# Nanobody mutations against methionine aminopeptidase 2 from Bacteroidota

Target, methionine aminopeptidase 2: MVDASKNILLSAISRIKGGIRINEIGHYIETEARKKGYLVIKNLGGHGLGKALHEEPFDLLNYKDPNDKRRFRKGTVVAIETFINTHSTLAIEQADGFTLLGNKGGFAVQHEHTLVVTDDKPIILTAVD

Starting nanobody binder, numbered sequentially along the chain: QVQLQESGGGLVQAGGSLRLSCAASGSISSMNLTGWYRQAPGKQRELLASILRDGDTYYADSVKDRFTISRDNAKNTVYLQINSLKPEDTAVYYCNSLRYYGSRDRESYWGQGTQVTVSS

Co-folded model of the target and the binder:
């Protein structure tokens, strides 16, 4: 499961370049997770970075939102995050306001990388697992 | 940025129905998750139903067959249809809308709540 999450993340990243639809990457992540018998958490996702910790593009989701027409832009910095789960598709915030639990339990793994979008292969800025 | 206003609550007899509305002043369609909660006096707030950005829905088991969440993007409003009401459904009903940044940070907006009172 951990290896699947890492491999899905790296493979999704390799498909990112300027002009690629954001929801195409989300679709790829969910499709690859399903092939391995996993689910994705649908209310979580990656985001842009730069002058602020969180900036556009927001909601780099792990599935295809058919209403999302946005494309990656060359020169932007983004965090791509995978949220793979065995039983749940929704993370529910607990009463403490911080803890997230899957709506149907199970095991979850999260991986992320920060990268610069280019016209070709992205520049990965992080080496953290 | 997003302000939420619930309406549609009130006093209703057991077995009755209400439609709750959550009108937003900002773009609700840009939020990852919008949901309905309720809180009875002395109890913790409980999630009843949620609608994802793509329109997929989630329901708590306790209300699954009686409650229906829906969204009208043109009116920037989320609804909760609550049917076959029981006295134990008496609570303040809250709307919440969320945007997440990874798993650690989010923007969270709550309405003021609307009272539902079910008499026997």
């Amino acid at each position: 499961m951990v290896d699947a999450s890492k491999n899905i993340l790296l493979s999704a990243i390799s498909r990112i370049k300027g002009g690629i639809r954001i929801n195409e990457i989300g679709h790829y992540i969910e499709t690859e997770a399903r092939k391995k018998g996993y689910l994705v958490i649908k209310n979580l996702g990656g985001h842009g970075l730069g002058k602020a910790l969180h900036e556009e593009p927001f909601d780099l989701l792990n599935y295809k939102d058919p209403n999302d027409k946005r494309r990656f832009r060359k020169g932007t910095v983004v965090a791509i995050e995978t949220f793979i789960n065995t039983h749940s598709t929704l993370a529910i915030e607990q009463a403490d306001g911080f803890t997230l639990l899957g709506n149907k339990g199970g095991f979850a793994v999260q991986h992320e990388h920060t990268l610069v979008v280019t016209d070709d292969k992205p520049i990965i800025l992080t080496a953290v697992d | 940025q997003v302000q939420l206003q619930e309406s549609g609550g009130g006093l209703v007899q057991a077995g009755g129905s209400l439609r709750l509305s959550c009108a937003a002043s900002g773009s609700i369609s840009s939020m990852n998750l919008t949901g309905w909660y309720r809180q009875a006096p002395g109890k913790q707030r409980e999630l009843l139903a949620s609608i994802l950005r793509d329109g997929d829905t989630y329901y708590a088991d306790s209300v699954k067959d009686r409650f229906t969440i829906s969204r009208d993007n043109a009116k920037n409003t989320v609804y909760l249809q609550i049917n076959s009401l029981k006295p134990e459904d008496t609570a303040v009903y809250y709307c919440n809308s969320l945007r997440y940044y990874g798993s650690r940070d989010r923007e969270s907006y709550w309405g003021q709540g609307t009272q539902v009172t079910v008499s026997s």

All structures were computed, and whether a mutation raised, lowered or preserved binding was predicted rather than measured.

## Round 1: L to S at position 33

In this binder, L to S at position 33 did not alter predicted binding. The CDR1 leucine had packed against target N43 and L90, whereas the smaller, polar serine only grazed N43. Binder L52 and R53 also lost their packing with target N43 and D59, respectively. These contacts apparently mattered little, and the starting sequence remained the working design.

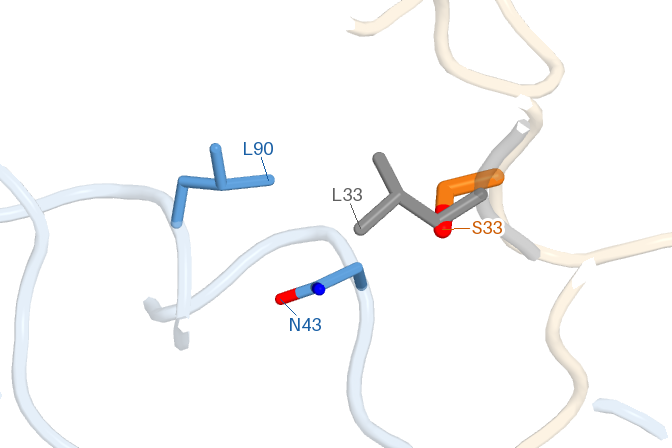
L to S at position 33 is shown near target N43 and L90, with the old side chain gray, the new one orange and target residues blue. These views use one predicted model apiece and draw its polar contacts as dashes; the text counts only contacts that most of the models share.

## Round 2: L to V at position 33, Y to R at positions 100 and 101

With these mutations, binding was expected to fall sharply relative to the working design. In CDR3, binder Y100 had packed against target N43, L44 and L100, and binder Y101 against target H47, H54 and F58. The variant traded both rings for positive charges and shortened the side chain beside target L90. It could not be placed reliably on the target and was dropped, with no single mutation identifiable as the cause.

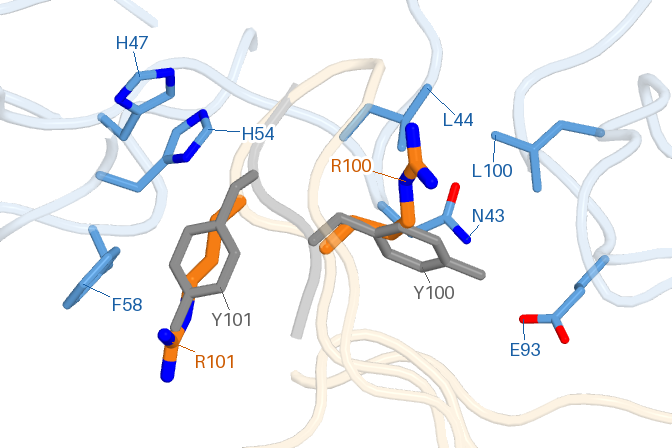
Y to R at positions 100 and 101 is shown with target N43, L44, H47, H54 and F58.

## Round 3: D to N at position 56, R to P at position 99, S to P at position 103

This variant lost predicted affinity and was set aside. Binder D56 and R99 had formed salt bridges with target K42 and D59, while binder S103 only brushed the surface around target L44. No dependable complex emerged. Removing both charges may have hurt, as may two prolines restricting the CDR3 backbone.

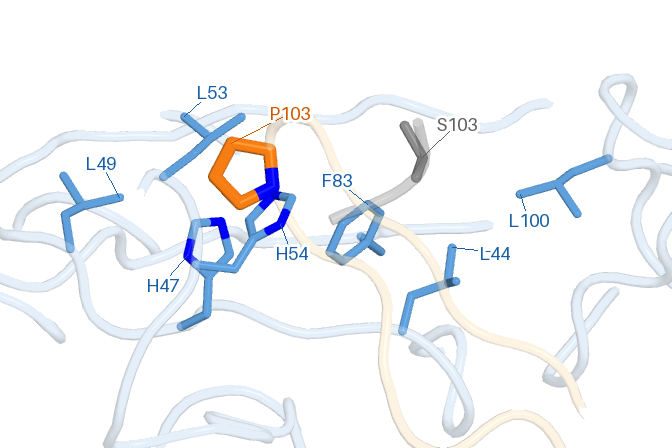
S to P at position 103 is overlaid on the earlier pose near target L44, H47 and F83.

## Round 4: R to K at position 99

After R to K at position 99, the binder was predicted to hold the target more loosely than the working design did, so arginine stayed. Lysine preserved both the packing against target F58 and the salt bridge with target D59, although binder Y101 lost contact with target H47. The contacts did not clearly explain the drop. Arginine's broad, flat guanidinium group may suit this aromatic and acidic site better than lysine's compact amine.

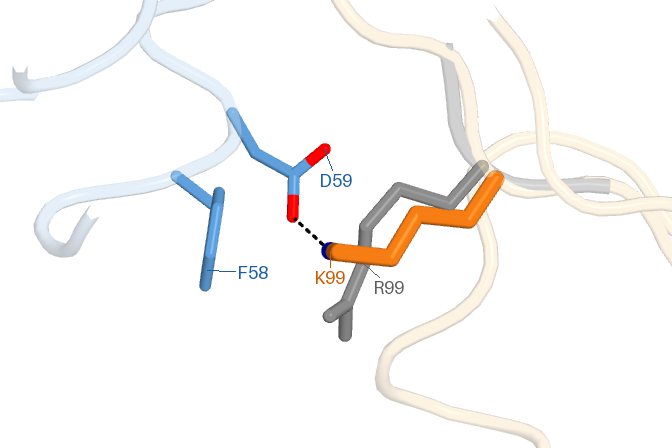
R to K at position 99 is shown with target F58 and D59.

## Round 5: N to D at position 32, L to F at position 33, Y to R at position 100

These mutations made predicted binding much weaker and were rejected. Binder N32 had hydrogen-bonded to target D59 and, like binder L33 and Y100, packed against target N43. The variant's position was uncertain. Aspartate could have repelled D59, but the added bulk at 33 or the missing ring at 100 could also have contributed.

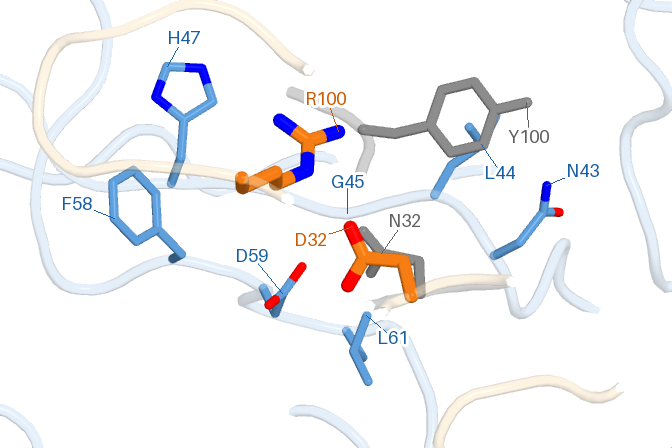
N to D at position 32 and Y to R at position 100 are overlaid on the earlier pose near target N43, L44 and D59.

## Round 6: N to Y at position 32, R to L at position 99, R to S at position 106

In this binder, the three mutations greatly reduced predicted binding, and none was kept. Binder N32 and R99 had both engaged target D59, and binder R106 had formed a salt bridge with target E93. No convincing pose was found, plausibly because two acidic target residues lost polar partners at once.

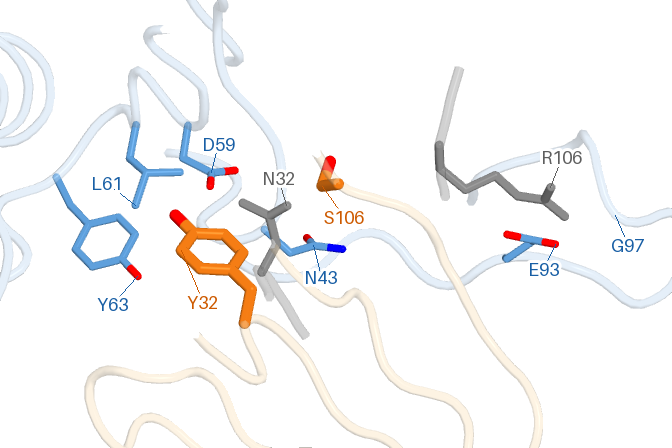
N to Y at position 32 and R to S at position 106 are overlaid on the earlier pose near target N43, D59 and E93.

## Round 7: Y to R at position 101

With Y to R at position 101, binding was expected to increase, and this variant became the working design. Tyrosine had packed against target H47, H54 and F58. Arginine retained only F58, a ring against which its long chain and positive charge can sit well.

The pose also shifted. Binder Y100 gained a hydrogen bond to target E81 and packing against target F83, and binder D54 gained a hydrogen bond to target Y63. Salt bridges from binder D54 to target K42 and from binder R99 to target D59 disappeared, as did packing between binder Y58 and target N103. The benefit may therefore have come from reseating the binder. Since this mutation helped alone, the loss in round 2 probably involved its companions.

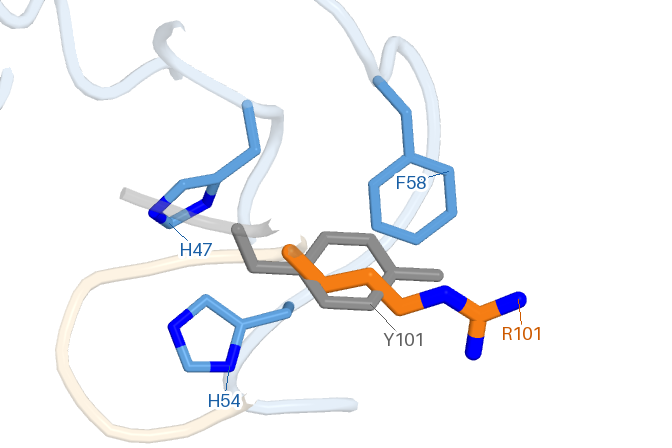
Y to R at position 101 is shown with target H47, H54 and F58.

## Round 8: S to K at position 50, D to L at position 54, S to A at position 108

This variant lost much of its predicted affinity and was discarded. Binder S50 had lightly touched target L90, while binder D54 and S108 had hydrogen-bonded to target Y63 and E93. The complex could not be modelled confidently. Leucine and alanine cannot make those side-chain bonds, and a long, charged lysine may have fitted poorly beside L90.

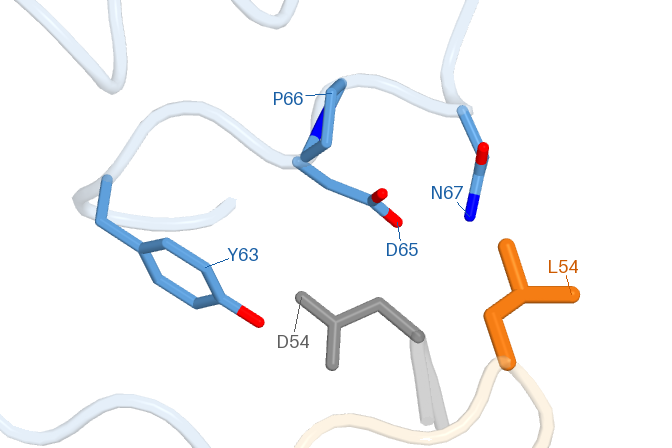
D to L at position 54 is overlaid on the earlier pose near target Y63, D65, P66 and N67.

## Round 9: Y to F at position 58, N to K at position 96, Y to S at position 100

After these mutations, the binder was predicted to hold on far more loosely, so the working design stood. Binder Y58 had packed against target L90, and binder N96 had no stable contact. Serine at 100 was probably too short to replace tyrosine against target L44, F83 and E81. However, no reliable pose supported that reading, and lysine at 96 could have disturbed the nanobody itself.

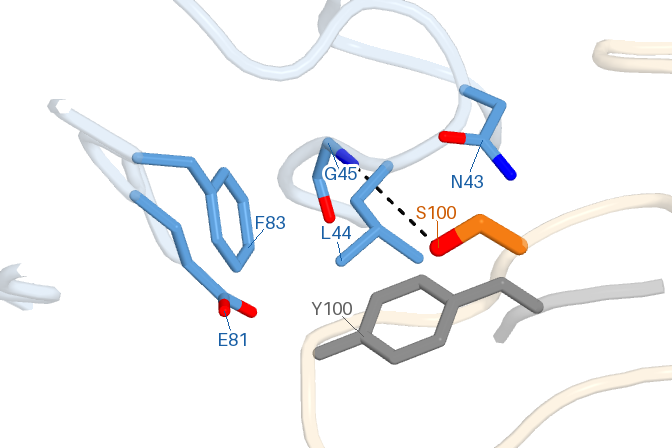
Y to S at position 100 is shown with target L44, E81 and F83.

## Round 10: L to F at position 52, N to L at position 96, Y to F at position 100

This combination made predicted binding far weaker and was not retained. Binder L52 had packed against target K42, N43 and L90. Phenylalanine at 100 preserved a ring but lacked the hydroxyl that probably bonded to target E81. With the binding mode unresolved, that loss could not be separated from the mutations at 52 and 96.

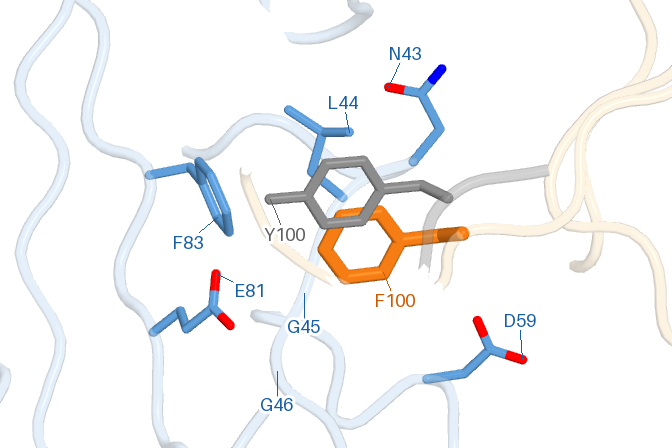
Y to F at position 100 is shown with target L44, E81 and F83.

## Round 11: N to Y at position 32, Y to L at position 100, G to Q at position 102

In this binder, these mutations sharply reduced predicted binding and were abandoned. They replaced the residues that had hydrogen-bonded to target D59 and E81, and added a side chain where binder G102 had skimmed target H47, H54 and E81. Lost bonds or crowding might explain the result, but no trustworthy pose was available.

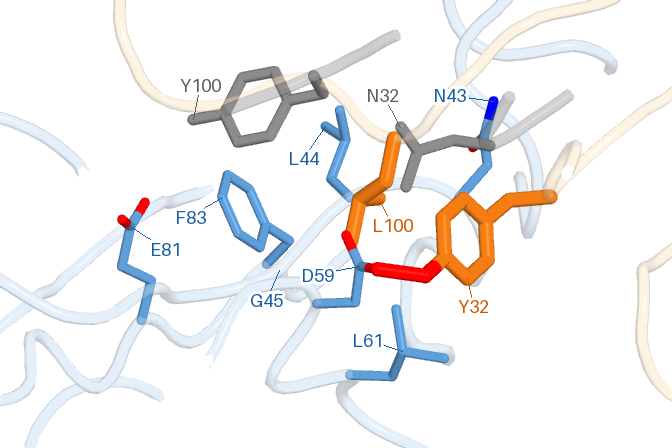
N to Y at position 32 and Y to L at position 100 are shown with target N43, L44, D59 and E81.

## Round 12: S to T at position 108

With S to T at position 108, binding was expected to stay level with the working design. Threonine kept serine's hydrogen bond to target E93 and added packing against it, as might be expected from an extra methyl group. That brought no clear benefit, so serine remained.

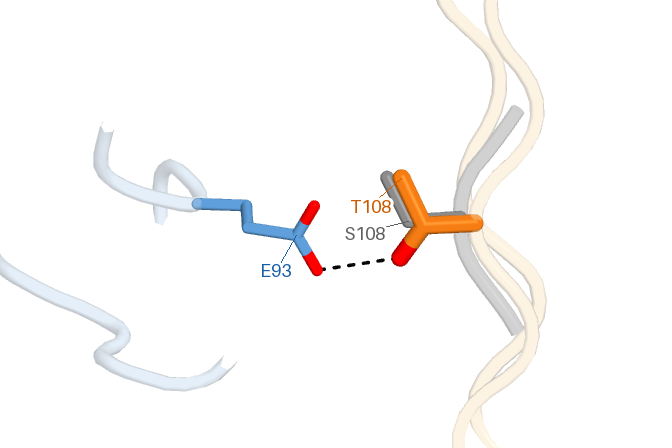
S to T at position 108 is shown with target E93.

## Round 13: R to D at position 53, Y to H at position 100, R to N at position 106

This variant suffered a large loss of predicted affinity and was dropped. Binder R53 had paired with target D59. Binder R106 had paired with target E93, hydrogen-bonded to the backbone of target G97 and F98, and packed against target F98 and L100. The variant had no well-defined pose. Placing an acid opposite D59 and shortening residue 106 probably hurt, although histidine at 100 may have contributed too.

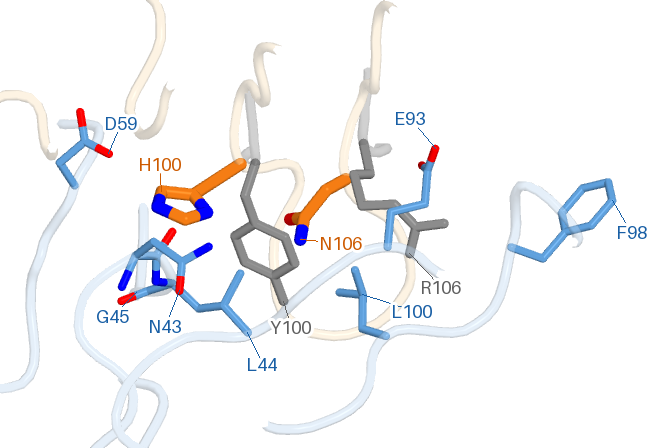
Y to H at position 100 and R to N at position 106 are overlaid on the earlier pose near target L44, E93 and F98.

## Round 14: S to L at position 50, L to F at position 52, Y to P at position 58

After these mutations, the binder's predicted hold was much looser, and the working design was unchanged. All three original CDR2 residues had touched target L90, though S50 only lightly. The variant could not be positioned with confidence. Enlarging two neighbors may have crowded this patch, and proline may have distorted the binder's strand.

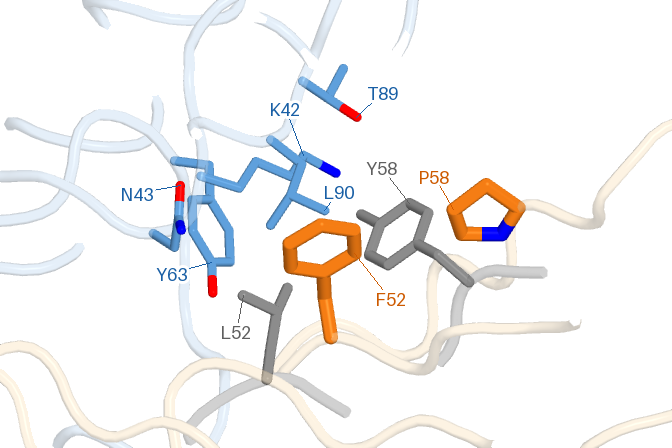
L to F at position 52 and Y to P at position 58 are shown with target K42, T89 and L90.

## Round 15: S to R at position 30, Y to T at position 58, S to Y at position 103

Together these mutations made predicted binding stronger, and all three entered the working design. Binder position 30 had no lasting target contact before or after. Threonine at 58 still packed against target L90, suggesting that a ring was unnecessary there. Tyrosine at 103 grazed target H54, where serine had made no stable contact. Binder R99 regained its salt bridge with target D59, which may have helped, but no individual mutation could be credited.

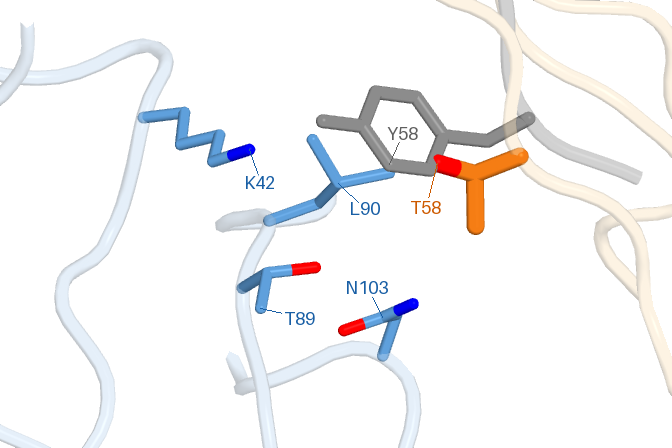
Y to T at position 58 is shown with target K42, T89, L90 and N103.

## Round 16: S to G at position 50, L to F at position 52, S to N at position 108

In this binder, these mutations boosted predicted binding and were carried into the working design. Phenylalanine at 52 kept leucine's packing against target K42 and L90 but exchanged target N43 for T89. Glycine at 50 gave up a faint contact with L90, and asparagine at 108 lost the hydrogen bond to target E93.

Elsewhere, binder R53 gained a backbone hydrogen bond to target Y63 and packing against target D65, and binder D54 recovered its salt bridge with target K42. Binder L33, L47 and Y100 lost packing against target N43, I92 and F83, respectively. Phenylalanine at 52 had also appeared in the much weaker variants of rounds 10 and 14, so its surroundings seemed to matter. Glycine may have made room for the ring, though this was not tested separately.

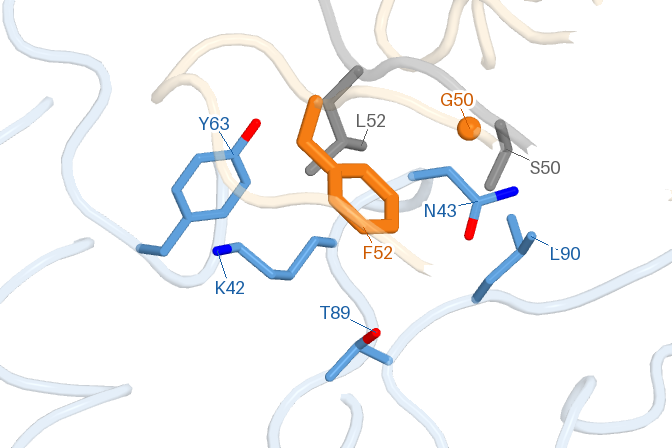
S to G at position 50 and L to F at position 52 are shown with target K42, N43, T89 and L90.

## Round 17: D to W at position 54, R to F at position 99, G to Q at position 102

With these mutations, binding was expected to decrease steeply, and the working design was retained. Binder D54 and R99 had formed salt bridges with target K42 and D59, which neither aromatic replacement could supply. Glutamine also added bulk near target H47 and H54. Without a credible pose, these possible causes could not be told apart.

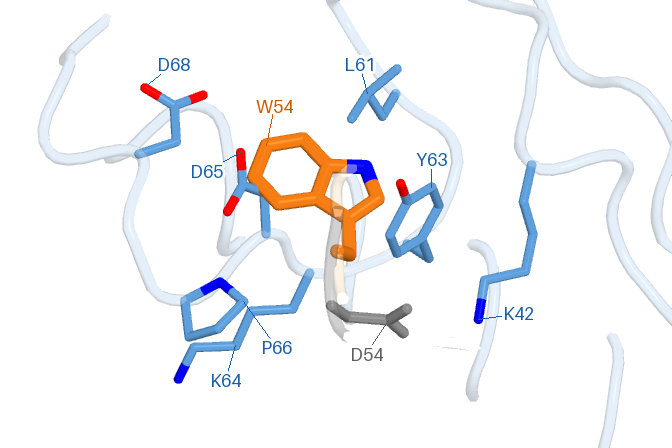
D to W at position 54 is overlaid on the earlier pose near target K42, Y63 and D65.

## Round 18: L to I at position 33, D to L at position 54, R to S at position 101

This variant lost a great deal of predicted affinity and was not adopted. Binder L33, D54 and R101 had packed against target L90, Y63 and F58, respectively. No reliable complex was obtained. Losing the charge opposite target K42 and the long side chain against F58 seemed likelier causes than the conservative switch to isoleucine.

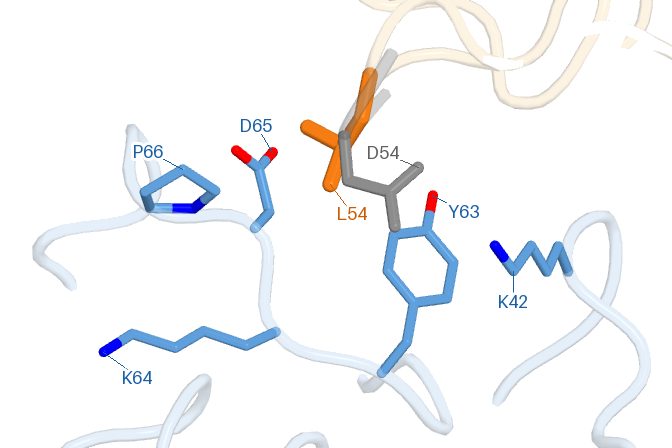
D to L at position 54 is shown with target K42, Y63, K64 and D65.

## The resulting design and what the predictions favored

The best design overall came from round 16: QVQLQESGGGLVQAGGSLRLSCAASGSISRMNLTGWYRQAPGKQRELLAGIFRDGDTTYADSVKDRFTISRDNAKNTVYLQINSLKPEDTAVYYCNSLRYRGYRDRENYWGQGTQVTVSS

It combined the mutations of rounds 7, 15 and 16. Its predicted binding was far better than that of the starting nanobody, although the modelled interface was only moderately certain.

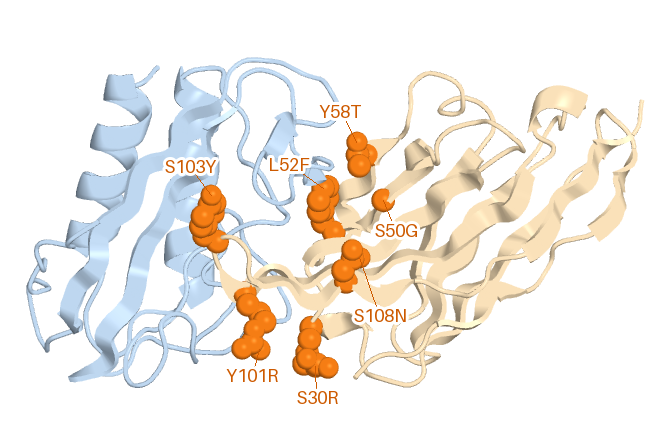
The whole final complex is shown with the target pale blue, the binder pale orange and side chains that differ from the start as orange spheres.

The predictions favored complementary charges. Binder R53 paired with target D59 and D65, binder R99 with target D59, and binder R106 with target E93. Binder N32 added a hydrogen bond to D59. In the other direction, binder D54 and D56 paired with target K42, and framework D61 with target K104.

Packing came from binder L33, F52 and T58 around target L90, with a small residue at 50. In CDR3, binder Y100 lay against target L44, binder R104 against target F98, and binder D105 against target H54, to which it also hydrogen-bonded. Binder R99 and R101 met target F58, and single mutations favored arginine over lysine at 99 and over tyrosine at 101. Positions 33 and 108 tolerated some variation.

The predictions argued against replacing binder N32 or Y100, putting hydrophobic residues at 54, enlarging residues 50 or 102, removing the arginines that faced target acids, and introducing prolines. These warnings all came from combined mutations, so each remained tentative for any one position.